# Fitting a nanobody to a DUF4440 protein

The site posed a mixed chemical problem: aromatic and aliphatic side chains from helices and strands lay beside acidic and amide groups. Covering such a surface means displacing water from the nonpolar parts without leaving the polar ones short of partners. The target was a DUF4440 domain-containing protein from the Rhodococcus erythropolis group, and the binder was a 115-residue nanobody.

Target sequence: MTHARTPADLHRLFGGALERRDLEALISLFDDEAVLDMGGELVSGQDNLRDALSAYLALDLTMEISTRSVHESGGIALLAAEWKSAPRTNPSLISEGVSVEVARRQPDGRWLFLVDVPSFGAN

Starting nanobody: QVQLVESGGGLVQAGGSLRLSCAASGFTSPIPAMYWYRQAPGKEREWVAAIAAMFNITEYADSVKGRFTISRDNAKNTVYLQMNSLKPEDTAVYYCYVKRRGNYWGQGTQVTVSA

The predicted pose of the binder on its target:
């Protein structure tokens, strides 16, 4: 299952790509115009997105993502998820938070992240 | 021109605390991860802590867990290392590091912990 057919599929696909450490799969979930919030600073563009995702993958963490809510209207969706992350070598050292995303349906019917705030309100 | 400048090192008695800072400048976009390394005399440089901006995730070497805290001030583009319960074996030069299509090291700041 390589495409998001519903907005909520994005969380599942993102989690799966993180588990496989598949950078290209992660990037493929983002709209060409997507922006990512990194601790209050916005990042856009494929090279910067690759840098952010690559840096996260280098920490070799587990990630559990659970969809909290989806609100969809007119080819736009607002998503929220709860996540938990821990080092593989120390699973008791858990970080957790809430992500908020805007997703947009593409002409081919698949959904992509347009705005991603991985750590909403937690800073 | 990319620069990483550490500060906050010094001499402290065992059990004491220090706060290191690393100011980053010259990067054209937000820095996705920043690292602290240290090198004691006669030893190889070793990783101490990391912070990734995505998800605001931190990670620590086993030898410093529970005593050291890495944090980040995005407005100042600065990363910190709060070092508590310092031990003589924490004596080292502490380096800030960024890997971003290249390797960027600061000049280092000396931390000396006396018995």
């Amino acid at each position: 299952m390589t495409h998001a057919r519903t907005p909520a599929d994005l969380h599942r696909l993102f989690g799966g790509a993180l588990e496989r450490r598949d950078l290209e799969a992660l990037i493929s979930l983002f709209d060409d115009e997507a922006v990512l919030d990194m601790g209050g600073e916005l990042v856009s563009g494929q090279d910067n997105l690759r840098d952010a995702l690559s840096a996260y993958l280098a920490l070799d963490l587990t990630m559990e993502i659970s969809t909290r809510s989806v609100h969809e209207s007119g080819g736009i969706a607002l998503l929220a998820a709860e996540w938990k992350s821990a080092p593989r070598t120390n699973p008791s050292l858990i970080s957790e938070g809430v992500s908020v995303e805007v997703a947009r349906r593409q002409p081919d019917g698949r959904w992509l992240f347009l705005v991603d705030v991985p750590s909403f309100g937690a800073n | 021109q990319v620069q990483l400048v550490e500060s906050g090192g010094g001499l402290v008695q065992a059990g004491g605390s220090l706060r290191l800072s690393c100011a980053a400048s010259g990067f054209t976009s937000p820095i996705p991860a920043m690292y602290w390394y240290r090198q004691a005399p006669g030893k190889e440089r070793e990783w101490v802590a990391a912070i990734a901006a995505m998800f605001n995730i931190t990670e620590y070497a086993d030898s410093v867990k529970g005593r050291f805290t890495i944090s980040r001030d995005n407005a100042k583009n600065t990363v910190y290392l709060q070092m508590n319960s310092l031990k003589p074996e924490d004596t080292a030069v502490y380096y800030c590091y960024v890997k971003r299509r290249g390797n960027y090291w600061g000049q280092g700041t000396q931390v000396t912990v006396s018995a």

All structures and binding effects were computed, and none was measured. Numbering is sequential along each chain and follows no antibody scheme. A script chose the edits and applied them to the current lead, the best design up to that point.

## The later part of CDR2

The first design carried N56V, at a binder asparagine that only grazed the target's Ser119. Predicted affinity for the variant went down. Valine settled against Ser119, the backbone of binder Phe55 hydrogen-bonded to the same serine, and binder Met54 reached the target's Tyr56. These added contacts did not explain the loss, and the starting design remained the current lead.

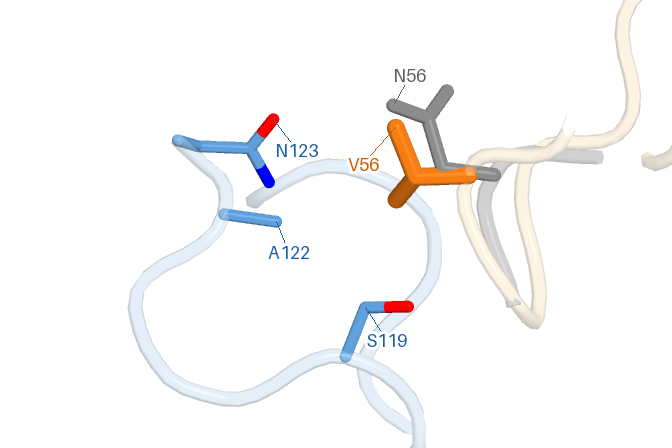
N56V beside target Ser119, Ala122 and Asn123, with the old side chain in gray, the new one in orange and target residues in blue. These views use one predicted model apiece and draw its polar contacts as dashes; the discussion ignores those that don't recur across predictions.

I57V shortened a binder isoleucine that rested on the target's Tyr56, Leu61 and Trp83. In a word, the prediction was better. Valine kept the same partners, while framework Asn74 lost touch with the target's Glu41. The smaller side chain may have fitted this nonpolar patch with less crowding. I57V was carried forward.

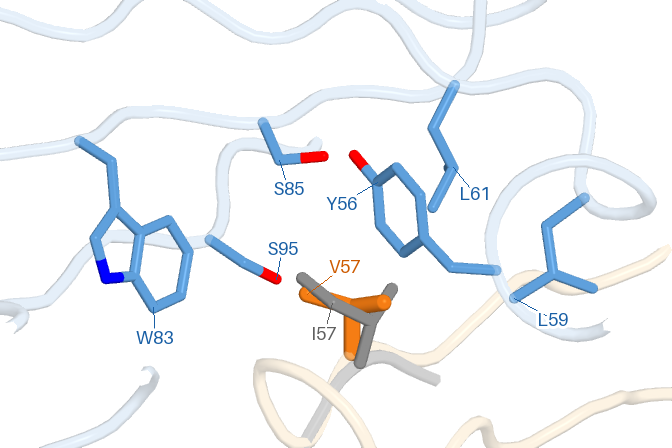
I57V among target Tyr56, Leu59, Leu61 and Trp83.

E59N replaced a binder glutamate lying against the target's Leu61 and Pro87. Upon this edit, the complex was predicted to form more readily. Asn59 left Leu61, stayed on Pro87 and hydrogen-bonded to the target's Asn90, while binder Tyr60 met target Leu93. A neutral amide was probably easier than a carboxylate to accommodate beside nonpolar residues. The current lead now held I57V and E59N.

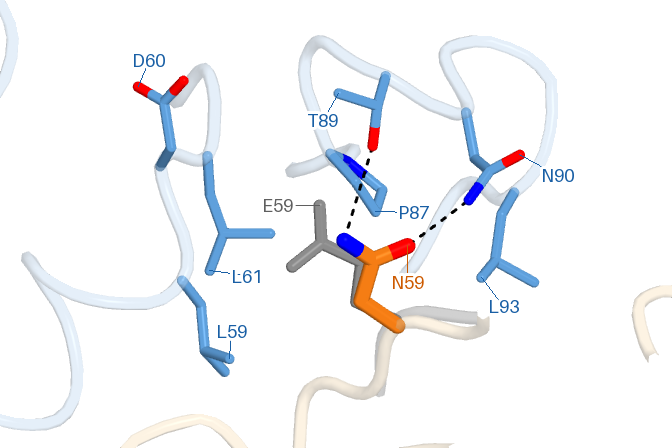
E59N with target Leu61, Pro87, Asn90 and Leu93.

## CDR1 and the aromatic pocket

P30G removed a CDR1 proline that leaned on the target's strand residues Glu41 and Val43. Predicted affinity stayed about the same. The ring's contacts gave way to a hydrogen bond from the glycine backbone to Glu41, and binder Pro32 parted from target Met38. The gain and losses may have cancelled, and the edit was not kept.

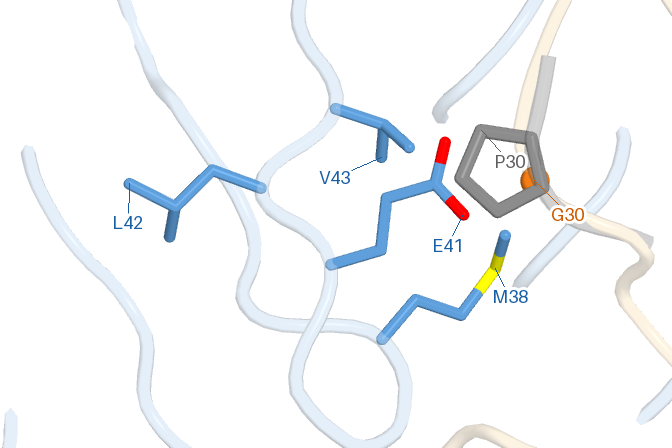
P30G next to target Met38, Glu41 and Val43.

F55I changed a CDR2 phenylalanine seated in a pocket formed by the target's Phe14, Tyr56, Met63, Trp83 and Pro118. The one-word summary of the prediction was worse. Isoleucine no longer reached Phe14 or Met63, and target Tyr56 exchanged its contact with binder Val57 for one with Met54. A short, branched side chain apparently filled the pocket less well than a flat ring.

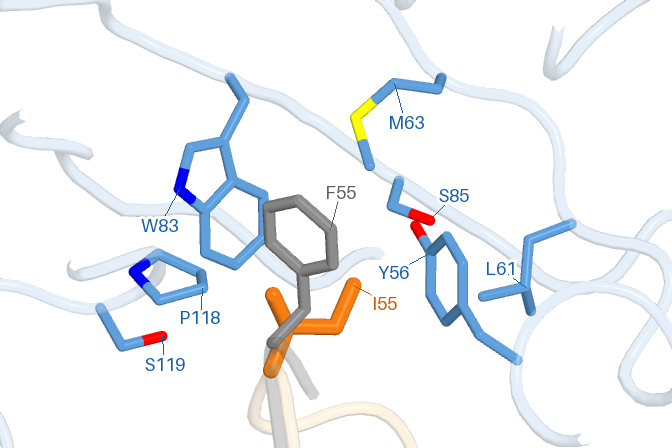
F55I amid target Tyr56, Met63, Trp83 and Pro118.

The next design combined I31W, F55I and V57T. Binder Ile31 had just brushed target Met38, Phe55 had occupied the pocket, and Val57 had touched target Tyr56, Leu61 and Trp83. With these edits, the complex was expected to form far less readily. Trp31 still made little contact, Ile55 held only Tyr56 and Trp83, and Thr57 kept only Leu61, although binder Met54 picked up Tyr56. Thinner nonpolar packing was a plausible cause, but the extra loss beyond F55I alone could not be assigned to either added edit.

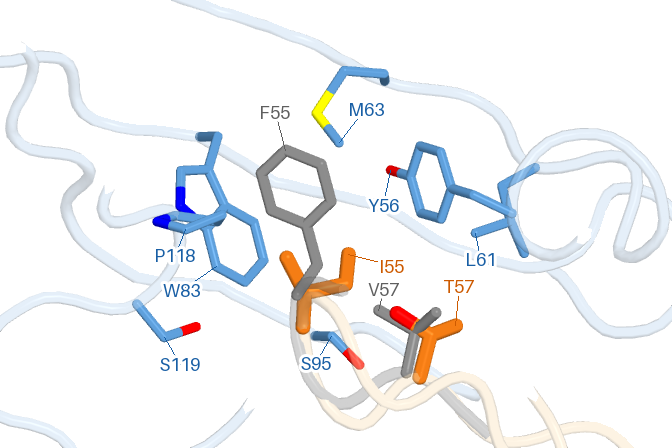
F55I and V57T with target Tyr56, Leu61, Met63 and Trp83.

S29A took the hydroxyl from a CDR1 serine that hydrogen-bonded to the target's Asn48. Computed affinity was essentially unchanged. Alanine could not make that bond and scarcely reached Asn48, suggesting that the bond was worth little, perhaps because water could substitute. The current lead stayed as it was.

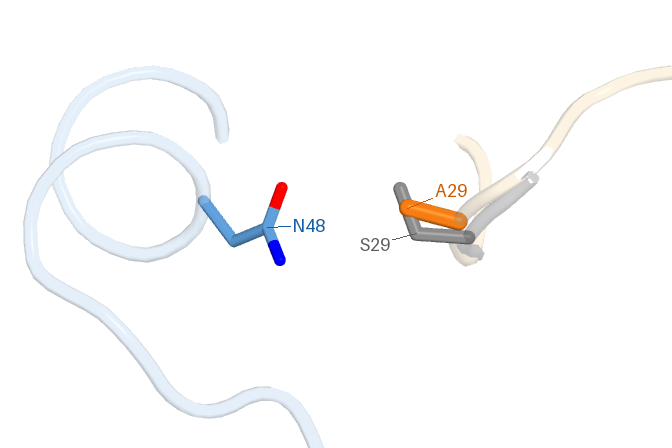
S29A beside target Asn48.

## Against the target's helix

A33E put an acid in place of a CDR1 alanine that skimmed the target's Ala55. Put briefly, the prediction was far worse. Glu33 pressed on Ala55, binder Met54 gained target Tyr56, and binder Ser29 lost its bond to target Asn48. Since S29A had shed that bond harmlessly, the likelier cost was a larger, charged group against a nonpolar stretch of helix.

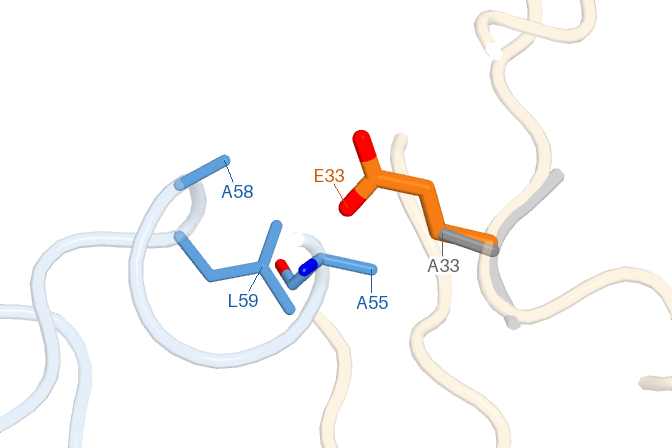
A33E facing target Ala55, Ala58 and Leu59.

A52Y enlarged the binder's Ala52, a CDR2 residue in contact with target Leu59. Upon this edit, the modelled complex formed much less readily. Tyrosine touched the target's Tyr56 as well as Leu59, and binder Met54 also reached Tyr56. However, binder Val57 came off Tyr56, binder Pro32 left target Asp51, and binder Arg100 lost its hydrogen bond to target Asn48. Such scattered losses suggested that the ring acted as a wedge between the proteins.

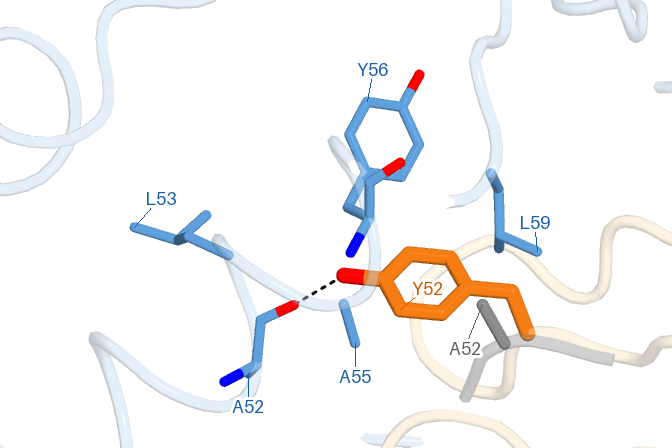
Binder edit A52Y near target Ala55, Tyr56 and Leu59.

P32R replaced a CDR1 proline nestled against the target's Met38, Asp51 and Ala55. Predicted affinity fell sharply. Arginine lay along target Met38, Asn48, Asp51 and Ala52 and hydrogen-bonded to Asn48, which lost its bonds to binder Ser29 and Arg100. Arg32 made no salt bridge despite the nearby acid, so it probably brought bulk and poorly compensated charge into a tight space.

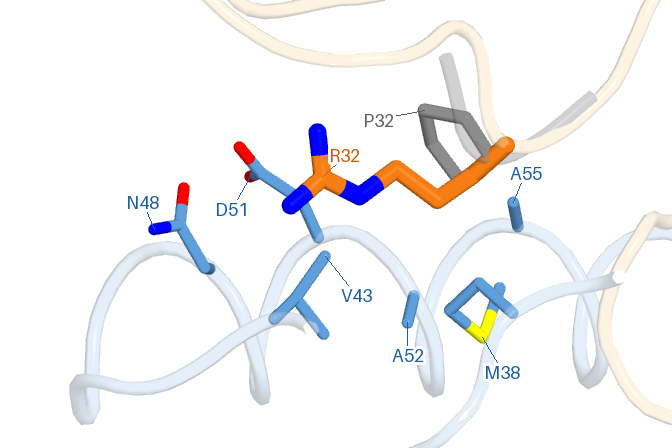
P32R with target Met38, Asn48, Asp51 and Ala52.

## The pocket and the flanking loops

F55G, N59E and R101G came together in one design. Binder Phe55 had filled the pocket, Asn59 had engaged target Pro87 and Asn90, and CDR3 Arg101 had made a hydrogen bond to target Asn48 and a salt bridge with target Asp51. In short, the predicted result was far worse. No reliable binding geometry emerged, so the new contacts were unknown and no single edit could be blamed.

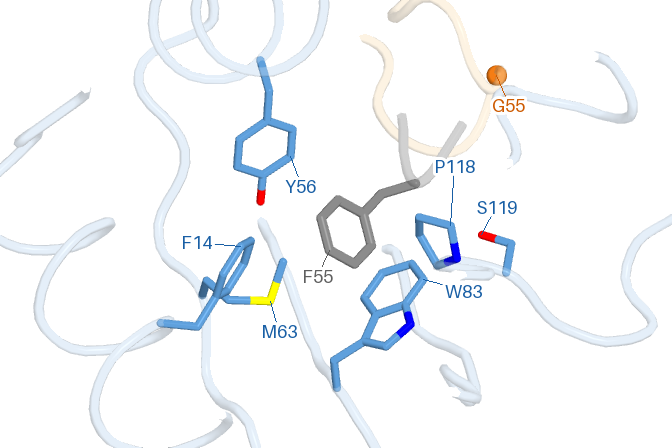
F55G, with the variant laid onto the earlier design's pose, among target Phe14, Tyr56, Met63 and Trp83.

F55G was then made alone, removing the binder ring that touched the target's Phe14, Tyr56, Met63, Trp83 and Pro118. The complex was predicted to form far less readily, and again the nanobody could not be placed with confidence. This edit was therefore enough for a large loss, presumably because glycine left the pocket empty and loosened the loop.

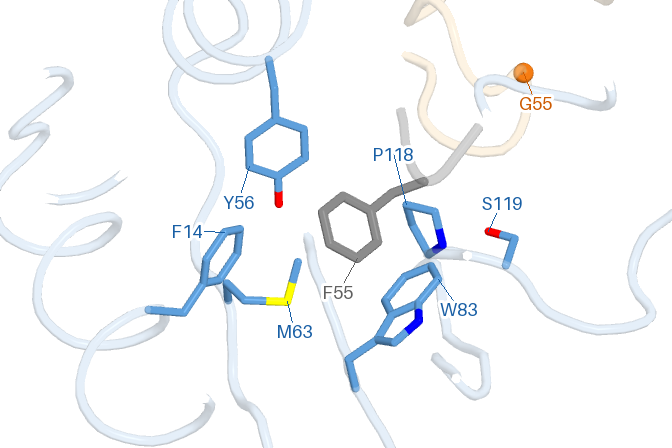
The single F55G variant overlaid on the earlier design's pose, with target Phe14, Tyr56, Trp83 and Pro118.

R100K exchanged a CDR3 arginine that hydrogen-bonded to the target's Asn48 and paired with its Asp51. Predicted affinity held about level. Lysine preserved the salt bridge and gave up the hydrogen bond, suggesting that either positive side chain could serve here. The current lead retained arginine.

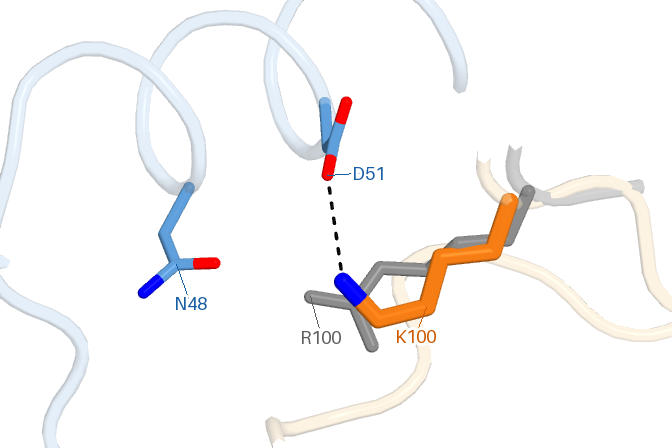
R100K opposite target Asn48 and Asp51.

F55S put a small polar residue where the binder's phenylalanine had lain within the aromatic pocket. Summed up, the prediction was much worse. Serine hydrogen-bonded to target Tyr56 and touched Trp83 but missed the rest of the pocket. Binder Met54 gained target Tyr56, binder Val57 replaced binder Ala52 on target Leu59, and Arg100 in CDR3 lost its bond to target Asn48. The new hydrogen bond seemingly could not repay the loss of buried nonpolar surface.

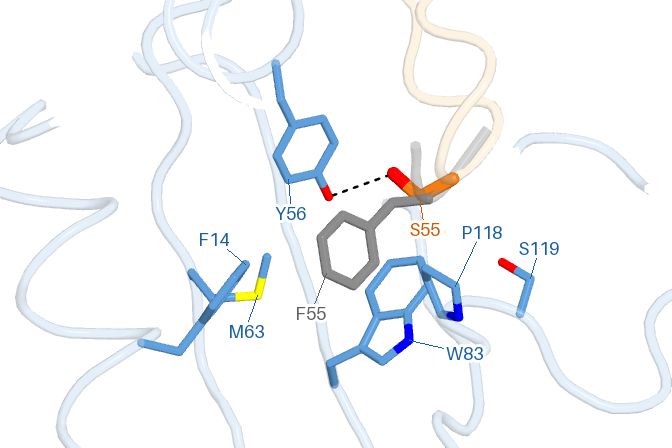
F55S among target Phe14, Tyr56, Met63 and Trp83.

Another design joined P30F, P32K and T58I. Binder Pro30 had rested on target Glu41 and Val43, and Pro32 on target Met38, Asp51 and Ala55, while Thr58 had only approached target Pro87 and Leu93. Upon these edits, the complex was expected to form much less readily. There was no trustworthy pose from which to read contacts. P32K resembled the earlier P32R in adding length and charge, but its share of the loss was not isolated.

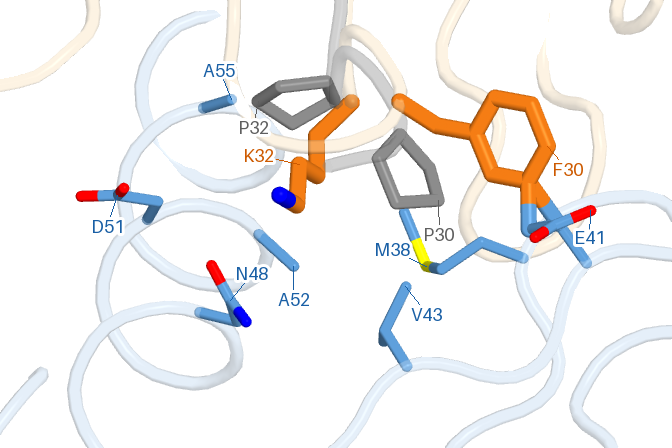
P32K and P30F near target Met38, Glu41, Val43 and Asp51.

F55L substituted leucine for the binder ring that reached across the pocket to target Phe14 and Met63. Modelled affinity went down. Like isoleucine, leucine kept the target's Tyr56, Trp83 and Pro118 but missed Phe14 and Met63. Binder Met54 gained target Tyr56 and framework Lys76 bonded to the backbone of target Gly39, while binder Ala52 and Val57 lost target Leu59 and Tyr56, respectively. Aliphatic bulk appeared to replace the ring only in part, though more effectively than serine or glycine.

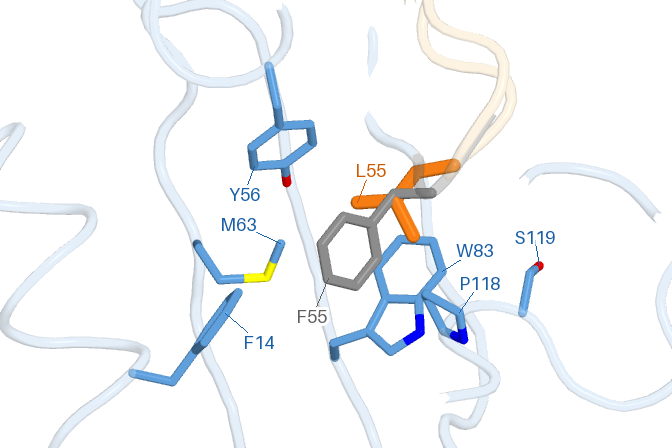
F55L surrounded by target Phe14, Tyr56, Met63, Trp83 and Pro118.

S29A, P30G and M54Y were applied together. Binder Ser29 had bonded to target Asn48, Pro30 had touched target Glu41 and Val43, and Met54 had lain against target Leu36, Leu53 and Pro118. In a word, the prediction was better, and this design became the current lead.

Tyr54 kept methionine's partners, added the target's Phe14, Ala52, Tyr56 and Asp116, and hydrogen-bonded to Asp116. Ala29 made only glancing contact, and the Gly30 backbone bonded to Glu41. Binder Asn59 gained target Leu61 and a bond to the backbone of target Leu59, while binder Pro32 left target Ala55. S29A and P30G had each been neutral alone, which made the tyrosine's fuller packing a plausible explanation. M54Y was never tried by itself, however, so the gain could be credited only to the combination.

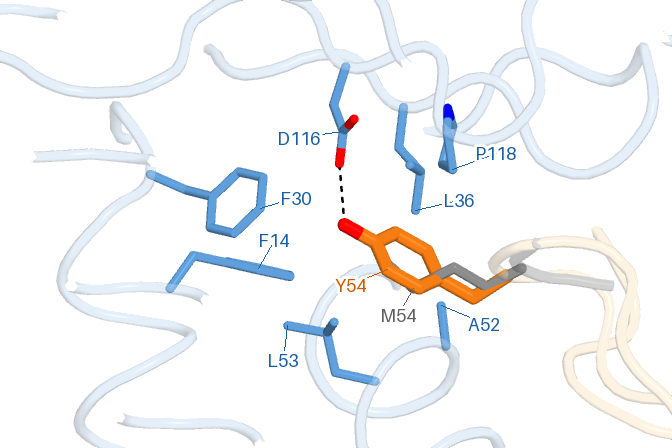
M54Y among target Phe14, Leu36, Leu53, Asp116 and Pro118.

## The whole interface

The best design overall carried S29A, P30G, M54Y, I57V and E59N. It was predicted to bind far better than the starting nanobody, and its interface was modelled with confidence.

Final nanobody: QVQLVESGGGLVQAGGSLRLSCAASGFTAGIPAMYWYRQAPGKEREWVAAIAAYFNVTNYADSVKGRFTISRDNAKNTVYLQMNSLKPEDTAVYYCYVKRRGNYWGQGTQVTVSA

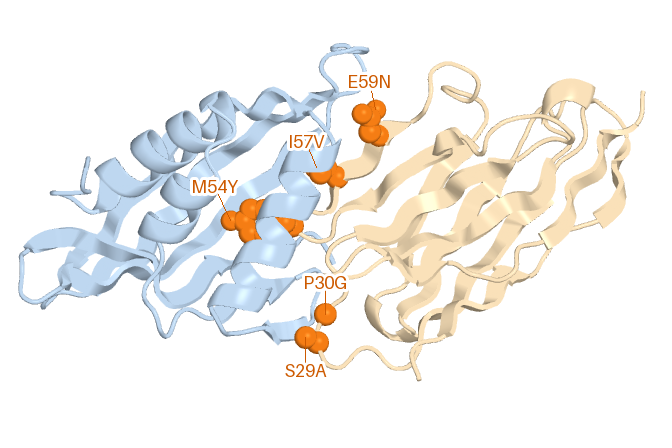
The final complex, with the target in pale blue, the binder in pale orange and the side chains that differ from the start as orange spheres.

The predictions favored a binder anchored through CDR2. The clearest preference was for phenylalanine at position 55, in the pocket lined by the target's Phe14, Tyr56, Met63, Trp83 and Pro118. Beside it, the best combination had Tyr54, with a ring for the nonpolar surroundings and a hydroxyl suited to target Asp116. Binder position 57 favored compact, nonpolar valine, and position 59 favored neutral asparagine over glutamate.

Around this core, positive side chains at binder positions 100 and 101 paired with target Asp51, with lysine serving about as well as arginine at 100. Positions 29 and 30 tolerated small replacements. The predictions argued against placing bulky or charged residues at binder positions 32, 33 and 52, where proline and alanine lay close to the target's helix. They also argued against trading the Phe55 ring for an aliphatic side chain and, more strongly, for serine or glycine.